Mutations in a minibinder against a ketosteroid isomerase-related protein

The target, a ketosteroid isomerase-related protein from Actinomycetes, has the sequence: MLDHVNARPGDIDGATTTDEVRSALERYHDAVNRHDLDAVVAAFTDDGLIDCTPPPDGERYEGAAGVRALFRQLFDSDERTFETEELIVAGDRAVVRWRHHWVDAAGRPGHVRGVDVLRVRHGRIAEKLSYVKG

The starting minibinder, 75 residues long, has the sequence: MEKSYRITNAYLDGDIFYVSARPVKDDDPPSDIVDVVLDDKGTAVVKLSEDGSAKVGNKTFSADEIRRLIYSFYI

This is the structural model for those sequences.
């Protein structure tokens, strides 16, 4: 079964690679920083799950409609930028240490740091589980 | 009522609660309608009560509501 064939037929094209995960996350983060709502929604699988940070148990948003509603709200908030501090990829999973910068309506800068645990499927984010450094 | 506001940011610095808000637009989703007193920058700056609550305009936010609101911006 596992010989020196470049890949098991079909498996390498269907298997999640580190480059596929990295590329999926880069497209997503870039879309967020461009405030491109359609691109953000497209970065998730059709059944994608976002589990946000509110204590104690987060808040879940599912599917294209859930993702769209959440990011429409975010893009209507004070100016924000997302910065990746570190990306760790293991199979179809990723961990991102991030920093979120904002400037409020009075010009006061702020930031928060957190961690996302993600799963990527076929070049799109299937799960995004977020935790804030508290 | 035309004084309805949508909160666009909220955070704490020590025991000071900072809130940014703008007037509600026609195409906004159902919103937390808040009758707030904003400064000329569109913000409210409120010291927390001893129980962690804060009054912003006509609305009193409990400590739990403040945390959930603040974290709702961390996606």
């Amino acid at each position: 079964m596992l010989d020196h064939v470049n890949a098991r037929p079909g498996d390498i094209d269907g298997a999640t690679t580190t480059d596929e995960v990295r590329s999926a996350l880069e497209r997503y983060h870039d879309a967020v920083n461009r405030h491109d709502l359609d691109a953000v929604v497209a970065a998730f699988t059709d059944d994608g799950l976002i589990d946000c940070t509110p204590p104690p148990d987060g808040e879940r948003y599912e599917g294209a409609a859930g993702v769209r509603a959440l990011f429409r709200q975010l893009f209507d908030s004070d100016e924000r930028t997302f910065e990746t501090e570190e990306l760790i990829v293991a199979g179809d999973r990723a961990v991102v240490r991030w920093r979120h910068h904002w400037v409020d309506a009075a010009g006061r800068p702020g930031h928060v740091r957190g961690v996302d645990v993600l799963r990527v499927r076929h070049g799109r984010i299937a799960e995004k589980l977020s935790y804030v450094k508290g | 009522m035309e004084k309805s506001y949508r909160i666009t940011n909220a955070y704490l610095d020590g025991d000071i609660f900072y809130v940014s808000a703008r007037p509600v637009k026609d195409d906004d989703p159902p919103s937390d309608i808040v009758d707030v007193v904003l400064d000329d920058k569109g913000t409210a700056v409120v010291k927390l009560s001893e129980d962690g609550s804060a009054k912003v305009g006509n609305k009193t936010f409990s400590a739990d509501e403040i945390r959930r609101l603040i974290y709702s911006f961390y996606i």

The target's site combines a hydrophobic helical patch (Leu70, Phe71, Leu74), a loop running from Thr53 to Pro55, an acidic loop (Asp76 to Asp78) and the stretch from Trp102 to Arg108. All structures and binding effects described here are computed, and none is measured. Mutations always refer to the binder, and each contact names the binder's residue first.

The first mutant combines Y11F, Y18T, Y71Q and F73I. The binder's strand residues Tyr11 and Tyr18 touch the target's Arg108, while in its helix Tyr71 rests on the Thr53 loop and Phe73 on Ser77 and Arg80. Following these mutations, the binder is predicted to bind far less tightly. No reliable pose emerges, perhaps because several aromatic surfaces shrink together.

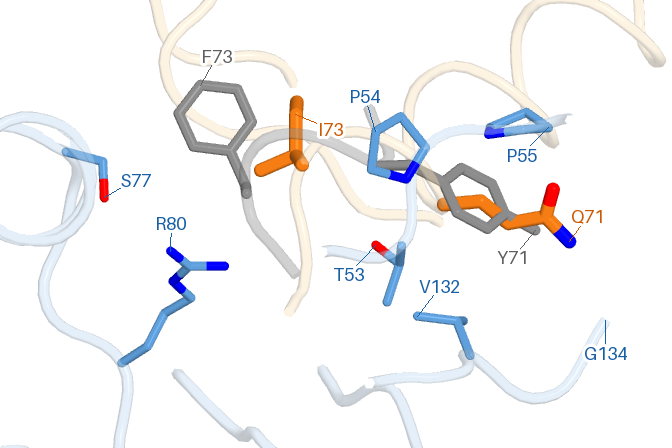
Y71Q and F73I near the target's Pro54, Pro55 and Ser77, with old side chains gray, new ones orange and target residues blue. These views use one predicted model apiece and draw its polar contacts as dashes; the text follows the consensus of the predictions, so the two can differ.

N9G, D28E, T43N and R67K alter Asn9, hydrogen-bonded to the target's Asp78 and Arg80; Asp28, near Asp76; Thr43, on Ala105 and Ala106; and Arg67, on Pro55. This mutant is probably much looser than the best design so far. Its placement is uncertain, and no single cause can be assigned.

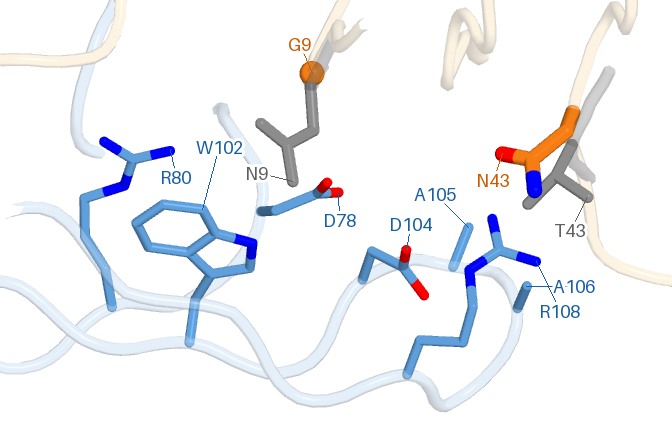
N9G and T43N near the target's Asp78, Arg80 and Ala105.

D28N, V45L, R67F and Y71H change Asp28, Arg67 and Tyr71 along with Val45, a strand residue grazing the target's Arg108. Predicted affinity is much lower, with no dependable pose. Histidine may cover the target's prolines less well than tyrosine.

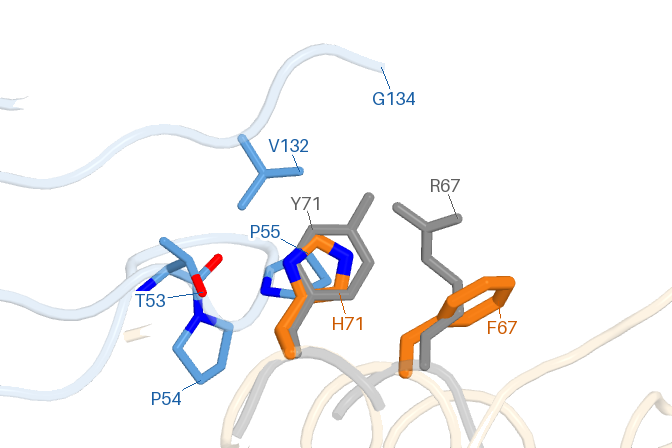
Y71H and R67F beside the target's Pro54 and Pro55.

N9G returns with S20T, K41D and G42N. The binder's Ser20 hydrogen-bonds to the target's Asp78, Lys41 lies against Ala106, and Gly42 has no steady partner. With these mutations, binding is expected to weaken greatly. The complex is too uncertain to show why.

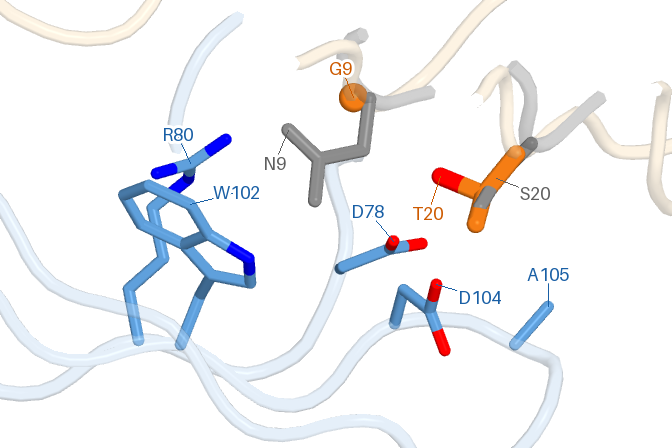
N9G and S20T, overlaid on the earlier pose, near the target's Asp78 and Arg80.

R22H, V45W, F73V and I75S include Arg22, salt-bridged to the target's Asp76, and the terminal Ile75, nestled against Cys52, Leu70, Phe71 and Leu74. Binding is probably far looser. No credible pose remains, possibly because a charge pair and hydrophobic packing are both sacrificed.

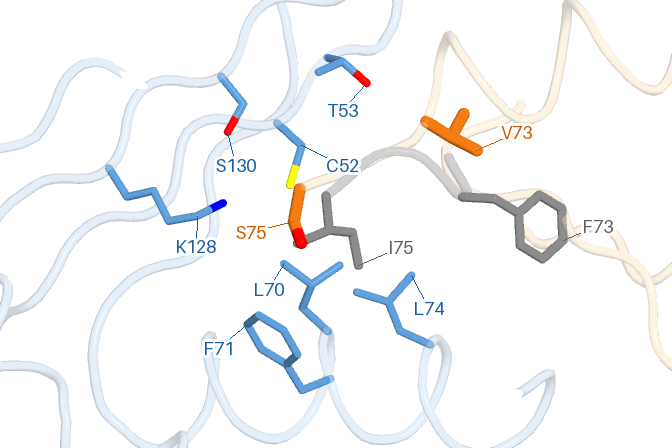
I75S and F73V near the target's Leu70, Phe71 and Leu74.

N9R, Y18E, K25R and Y71D revisit Asn9, Tyr18 and Tyr71 and add Lys25, a loop residue brushing the target's Asp76. Modelled affinity is much lower, and the binder finds no settled position. Aspartate is plausibly a poor partner for the target's proline rings.

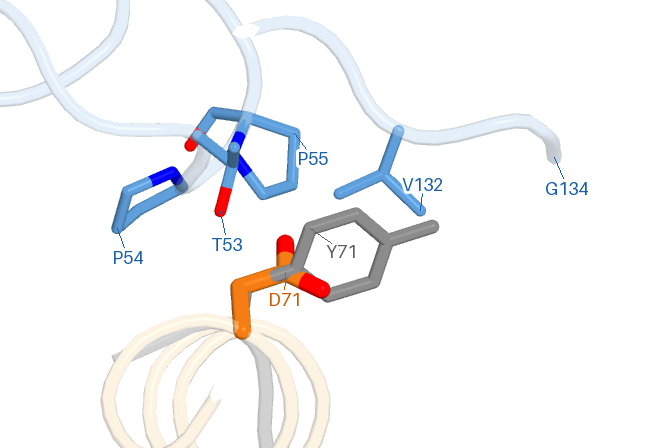
Y71D, overlaid on the earlier pose, beside the target's Pro54 and Pro55.

T8D, R22A, R67K and F73E bring in Thr8, whose first-strand backbone pairs with the target's Asp78, alongside Arg22, Arg67 and Phe73. The binder is predicted to hold far less tightly. Its pose is unresolved, but adding acids near the target's acidic loop could cause repulsion.

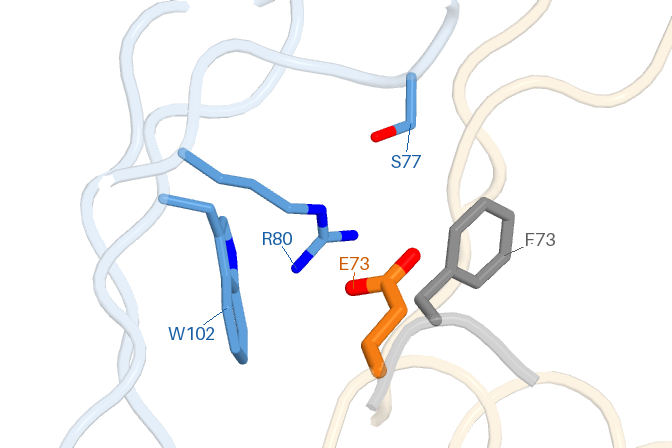
F73E, overlaid on the earlier pose, near the target's Ser77 and Arg80.

D32N alone neutralizes a loop aspartate with no steady target contact. It is probably indistinguishable from the best design so far, and is not kept. Asn32 also lacks a partner, while the binder's Thr43 loses its hydrogen bond to the target's Arg108 at no evident cost.

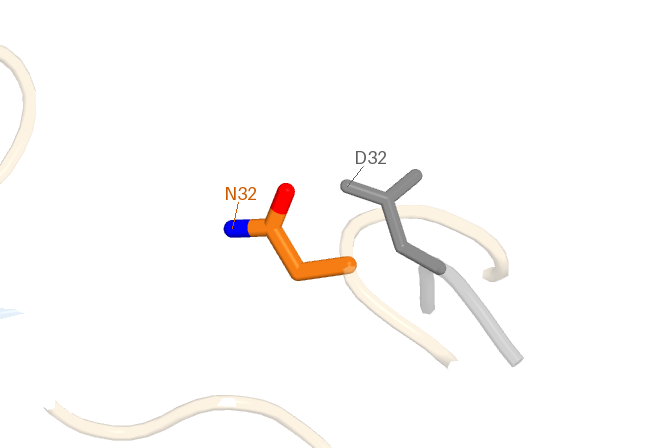
D32N, with no target residue close enough to draw.

R6T, D28S, R67F and F73W replace Arg6, which forms a first-strand salt bridge with the target's Asp76, together with Asp28, Arg67 and Phe73. Predicted affinity is far lower, without a trustworthy pose. The missing bridge or tryptophan's bulk may contribute.

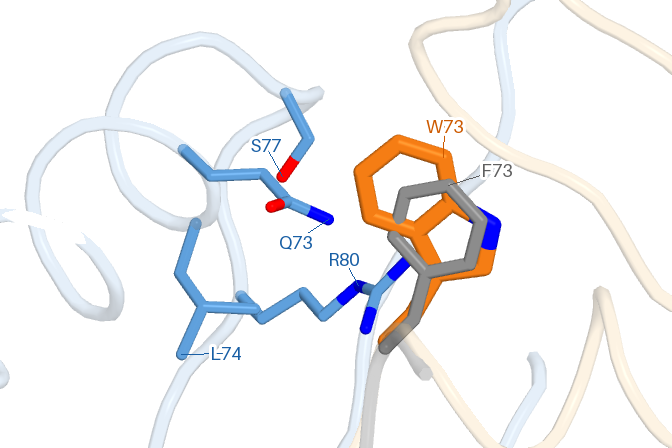
F73W near the target's Leu74, Ser77 and Arg80.

N9F, Y11M, R68M and Y71S affect Asn9 and Tyr71, plus Tyr11, lying on the target's Trp102, and Arg68, hydrogen-bonded to the Pro55 backbone. This binder is expected to bind much less tightly. No clear pose forms, perhaps reflecting the loss of both tyrosine rings.

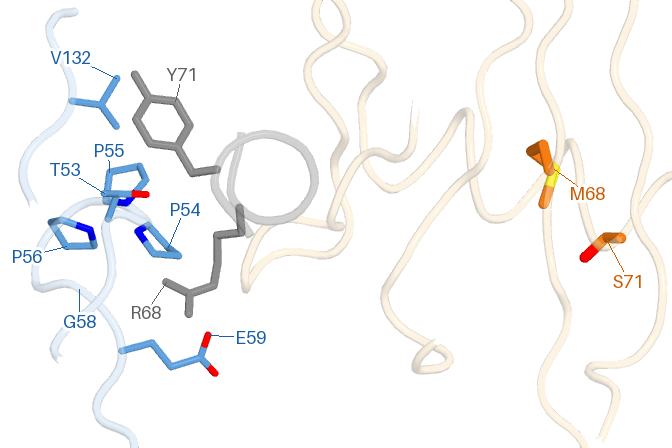
Y71S and R68M, overlaid on the earlier pose, near the target's Pro55 and Glu59.

N9G by itself removes the side chain bonded to the target's Asp78 and Arg80. It is probably tighter, and becomes the best design so far. Gly9 only grazes those residues, and the binder's Arg6 loses its bridge to Asp76, so the contacts do not explain the gain. The earlier losses with N9G evidently involve its companion mutations.

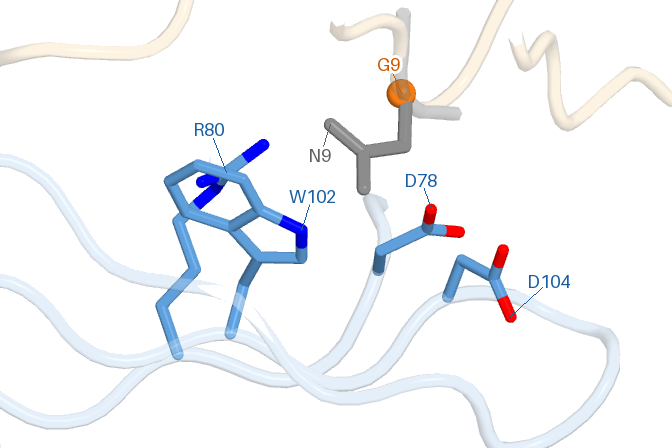
N9G near the target's Asp78 and Arg80.

Y18R, R22K, D32N and V45D are added next. The binder's Tyr18 and Val45 adjoin the target's Arg108, Arg22 pairs with Asp76, and Asp32 is free. Predicted affinity is higher, and all four are carried forward. Asp45 now forms a salt bridge with the target's Arg108, against which Arg18 packs despite their like charges. Lys22 engages both the side chain and backbone of Asp76, Arg6 regains its bridge, and Asn32 brushes Gln73. Better charge pairing is a plausible reason, though no mutation can be credited individually.

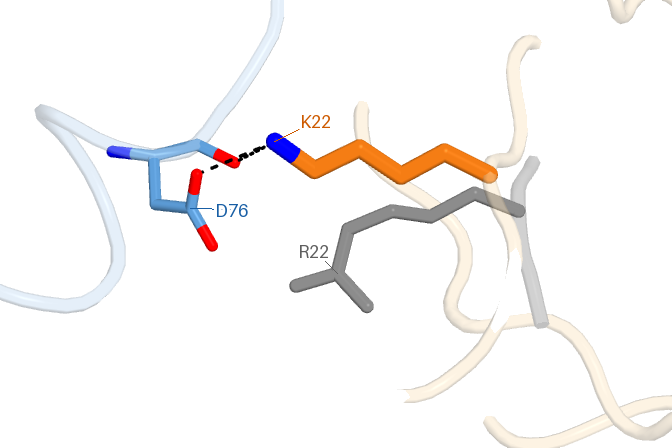
R22K beside the target's Asp76.

S20E, K25Q, D45Q and Y71R alter Ser20, bonded to the target's Asp78 and Ala105; Lys25 and Asp45, now bridged to Asp76 and Arg108 respectively; and Tyr71, on the prolines. The binder is predicted to bind far less tightly. Its pose is unreliable, possibly because the bridges go and glutamate approaches the target's Asp78.

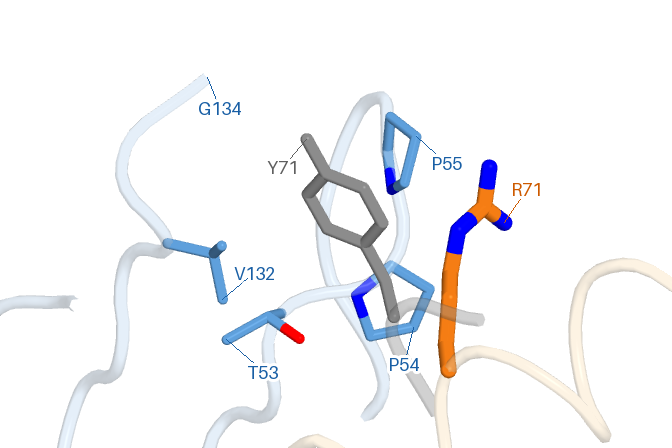
Y71R beside the target's Pro54 and Pro55.

E2K, F17L, V24P and S72Q change three residues without steady contacts and the helix's Ser72, which skims the target's Pro54 and Leu74. This mutant is probably tighter, and becomes the best design so far. Of the new residues only Gln72 reaches the target, lightly, at Pro54. Elsewhere, the binder's Arg6 adds contacts with Asp76 and Ser77, and Ser20 with Ala105, suggesting an indirect effect on how the binder sits.

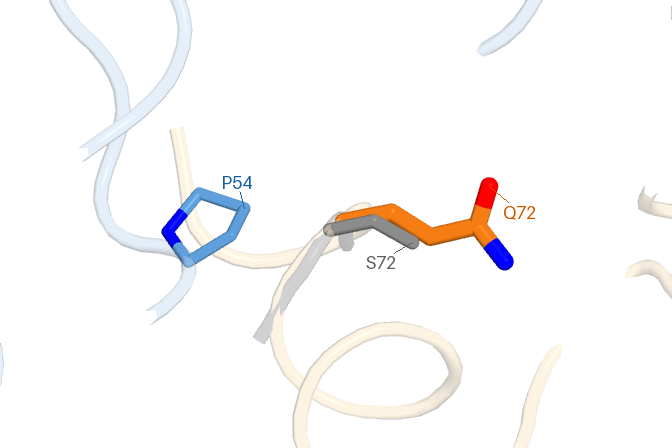
S72Q beside the target's Pro54.

Y11V alone replaces the first-strand tyrosine that packs against the target's Trp102 and Asp104 and hydrogen-bonds to the latter. Modelled affinity is lower, so the tyrosine stays. Valine keeps only the Trp102 contact, apparently lacking the reach and hydroxyl needed for Asp104.

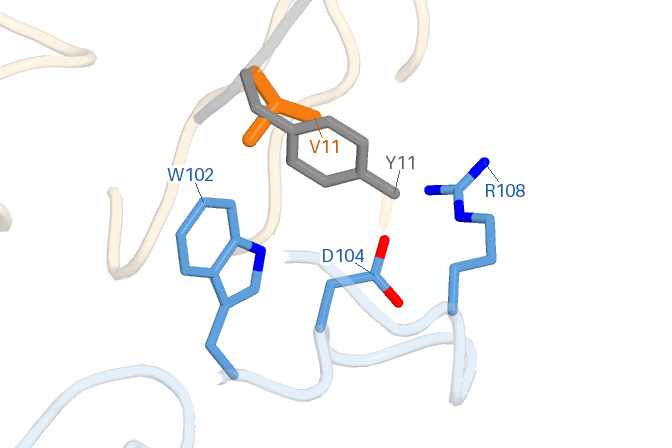
Y11V near the target's Trp102, Asp104 and Arg108.

R6G, G9R, F73S and Y74D alter Arg6, Gly9 and Phe73 around the target's acidic loop, and Tyr74, which lies against Thr53, Trp102, Val112 and Val132. The binder is expected to bind less tightly. Arg9 bridges to the target's Asp78 but sits near the like-charged Arg80, and Asp74 bonds to His100. Gly6 makes no steady contact, Ser73 makes little, and Thr8 and Ser20 lose their bonds to Asp78. The new polar contacts seemingly cannot repay these losses and the missing aromatic packing.

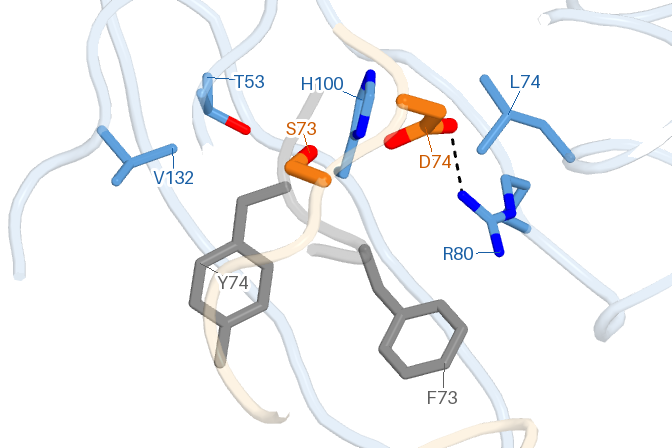
Y74D and F73S near the target's His100, Arg80 and Val132, with the old binder overlaid on the new pose.

G9R, G42R, R68Y and I75T change two glycines with only slight contacts; Arg68, bound to the target's Pro55 and Glu59; and Ile75, on the hydrophobic patch. The mutant is probably far looser. Arg9 again bridges to the target's Asp78, Arg42 skims Ala105, and Tyr68 trades a salt bridge to Glu59 for a hydrogen bond and packing. Thr75 bonds to Lys128 and Ser130 but leaves Leu74, while Arg6 releases Asp76. Lost charge pairs and a more polar terminus may be responsible.

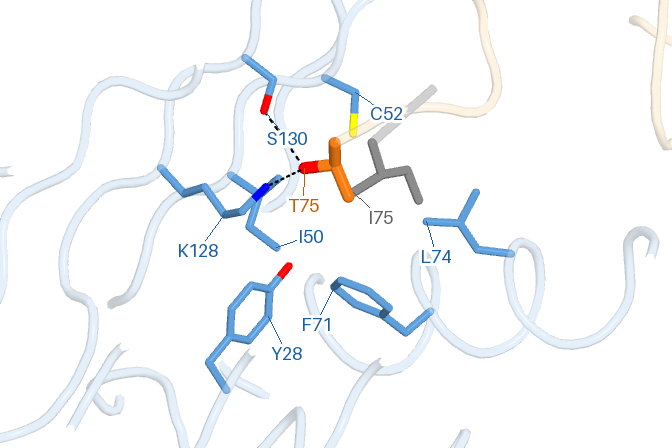
I75T near the target's Phe71, Leu74, Lys128 and Ser130.

R18Y, K22R and D45V restore starting residues in place of those engaging the target's Arg108 and Asp76, while D28E lengthens an acid near Asp76. Predicted affinity is much lower. Tyr18 still packs against the target's Arg108, but Val45 cannot form the salt bridge. Arg22 keeps only its bridge to Asp76, and Glu28 still faces that like charge. This supports the earlier charge-pairing inference, although D28E may share the blame.

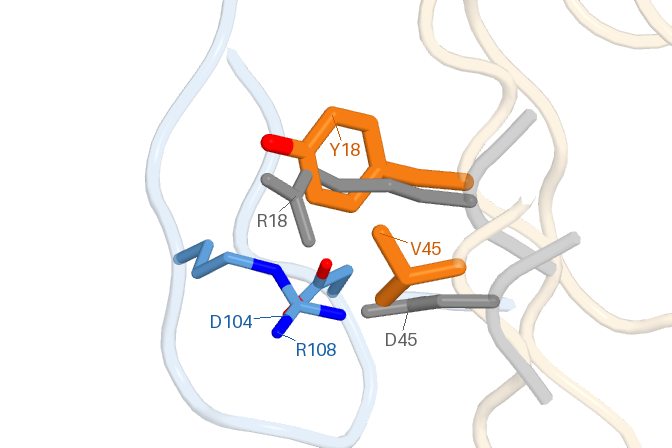
R18Y and D45V near the target's Asp104 and Arg108.

The best design overall carries E2K, N9G, F17L, Y18R, R22K, V24P, D32N, V45D and S72Q. It is predicted to bind far more tightly than the start, with a confidently modelled interface, and its sequence is: MKKSYRITGAYLDGDILRVSAKPPKDDDPPSNIVDVVLDDKGTADVKLSEDGSAKVGNKTFSADEIRRLIYQFYI

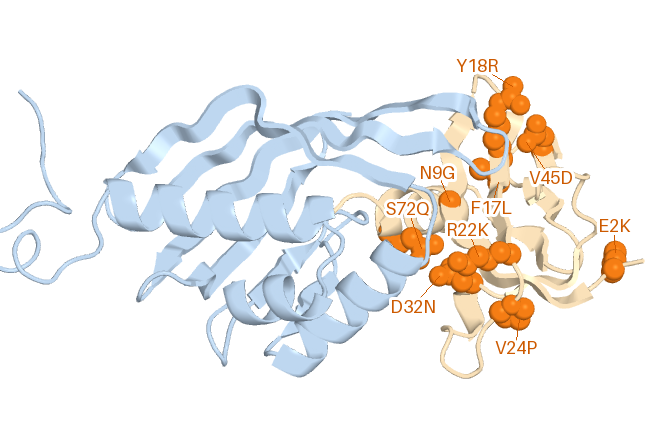
The final complex, with the target pale blue, the binder pale orange and side chains that differ from the start as orange spheres.

For this target, the predictions favor basic binder residues at positions 6, 22 and 25 around the target's Asp76, Thr8 and Ser20 bonding to Asp78, and an acid at 45 opposite Arg108. They also favor the binder's Tyr71 on the target's prolines, Phe73 against Ser77 and Arg80, Tyr74 against Trp102 and the nearby valines, and Ile75 on the hydrophobic patch. These preferences rest on combined mutations, whereas single mutations support glycine over asparagine at 9 and tyrosine over valine at 11. The changes to avoid, on this computed evidence, are new acids facing the target's acidic loop, broken salt bridges, and small or polar replacements for the binder's aromatic and hydrophobic C-terminal residues.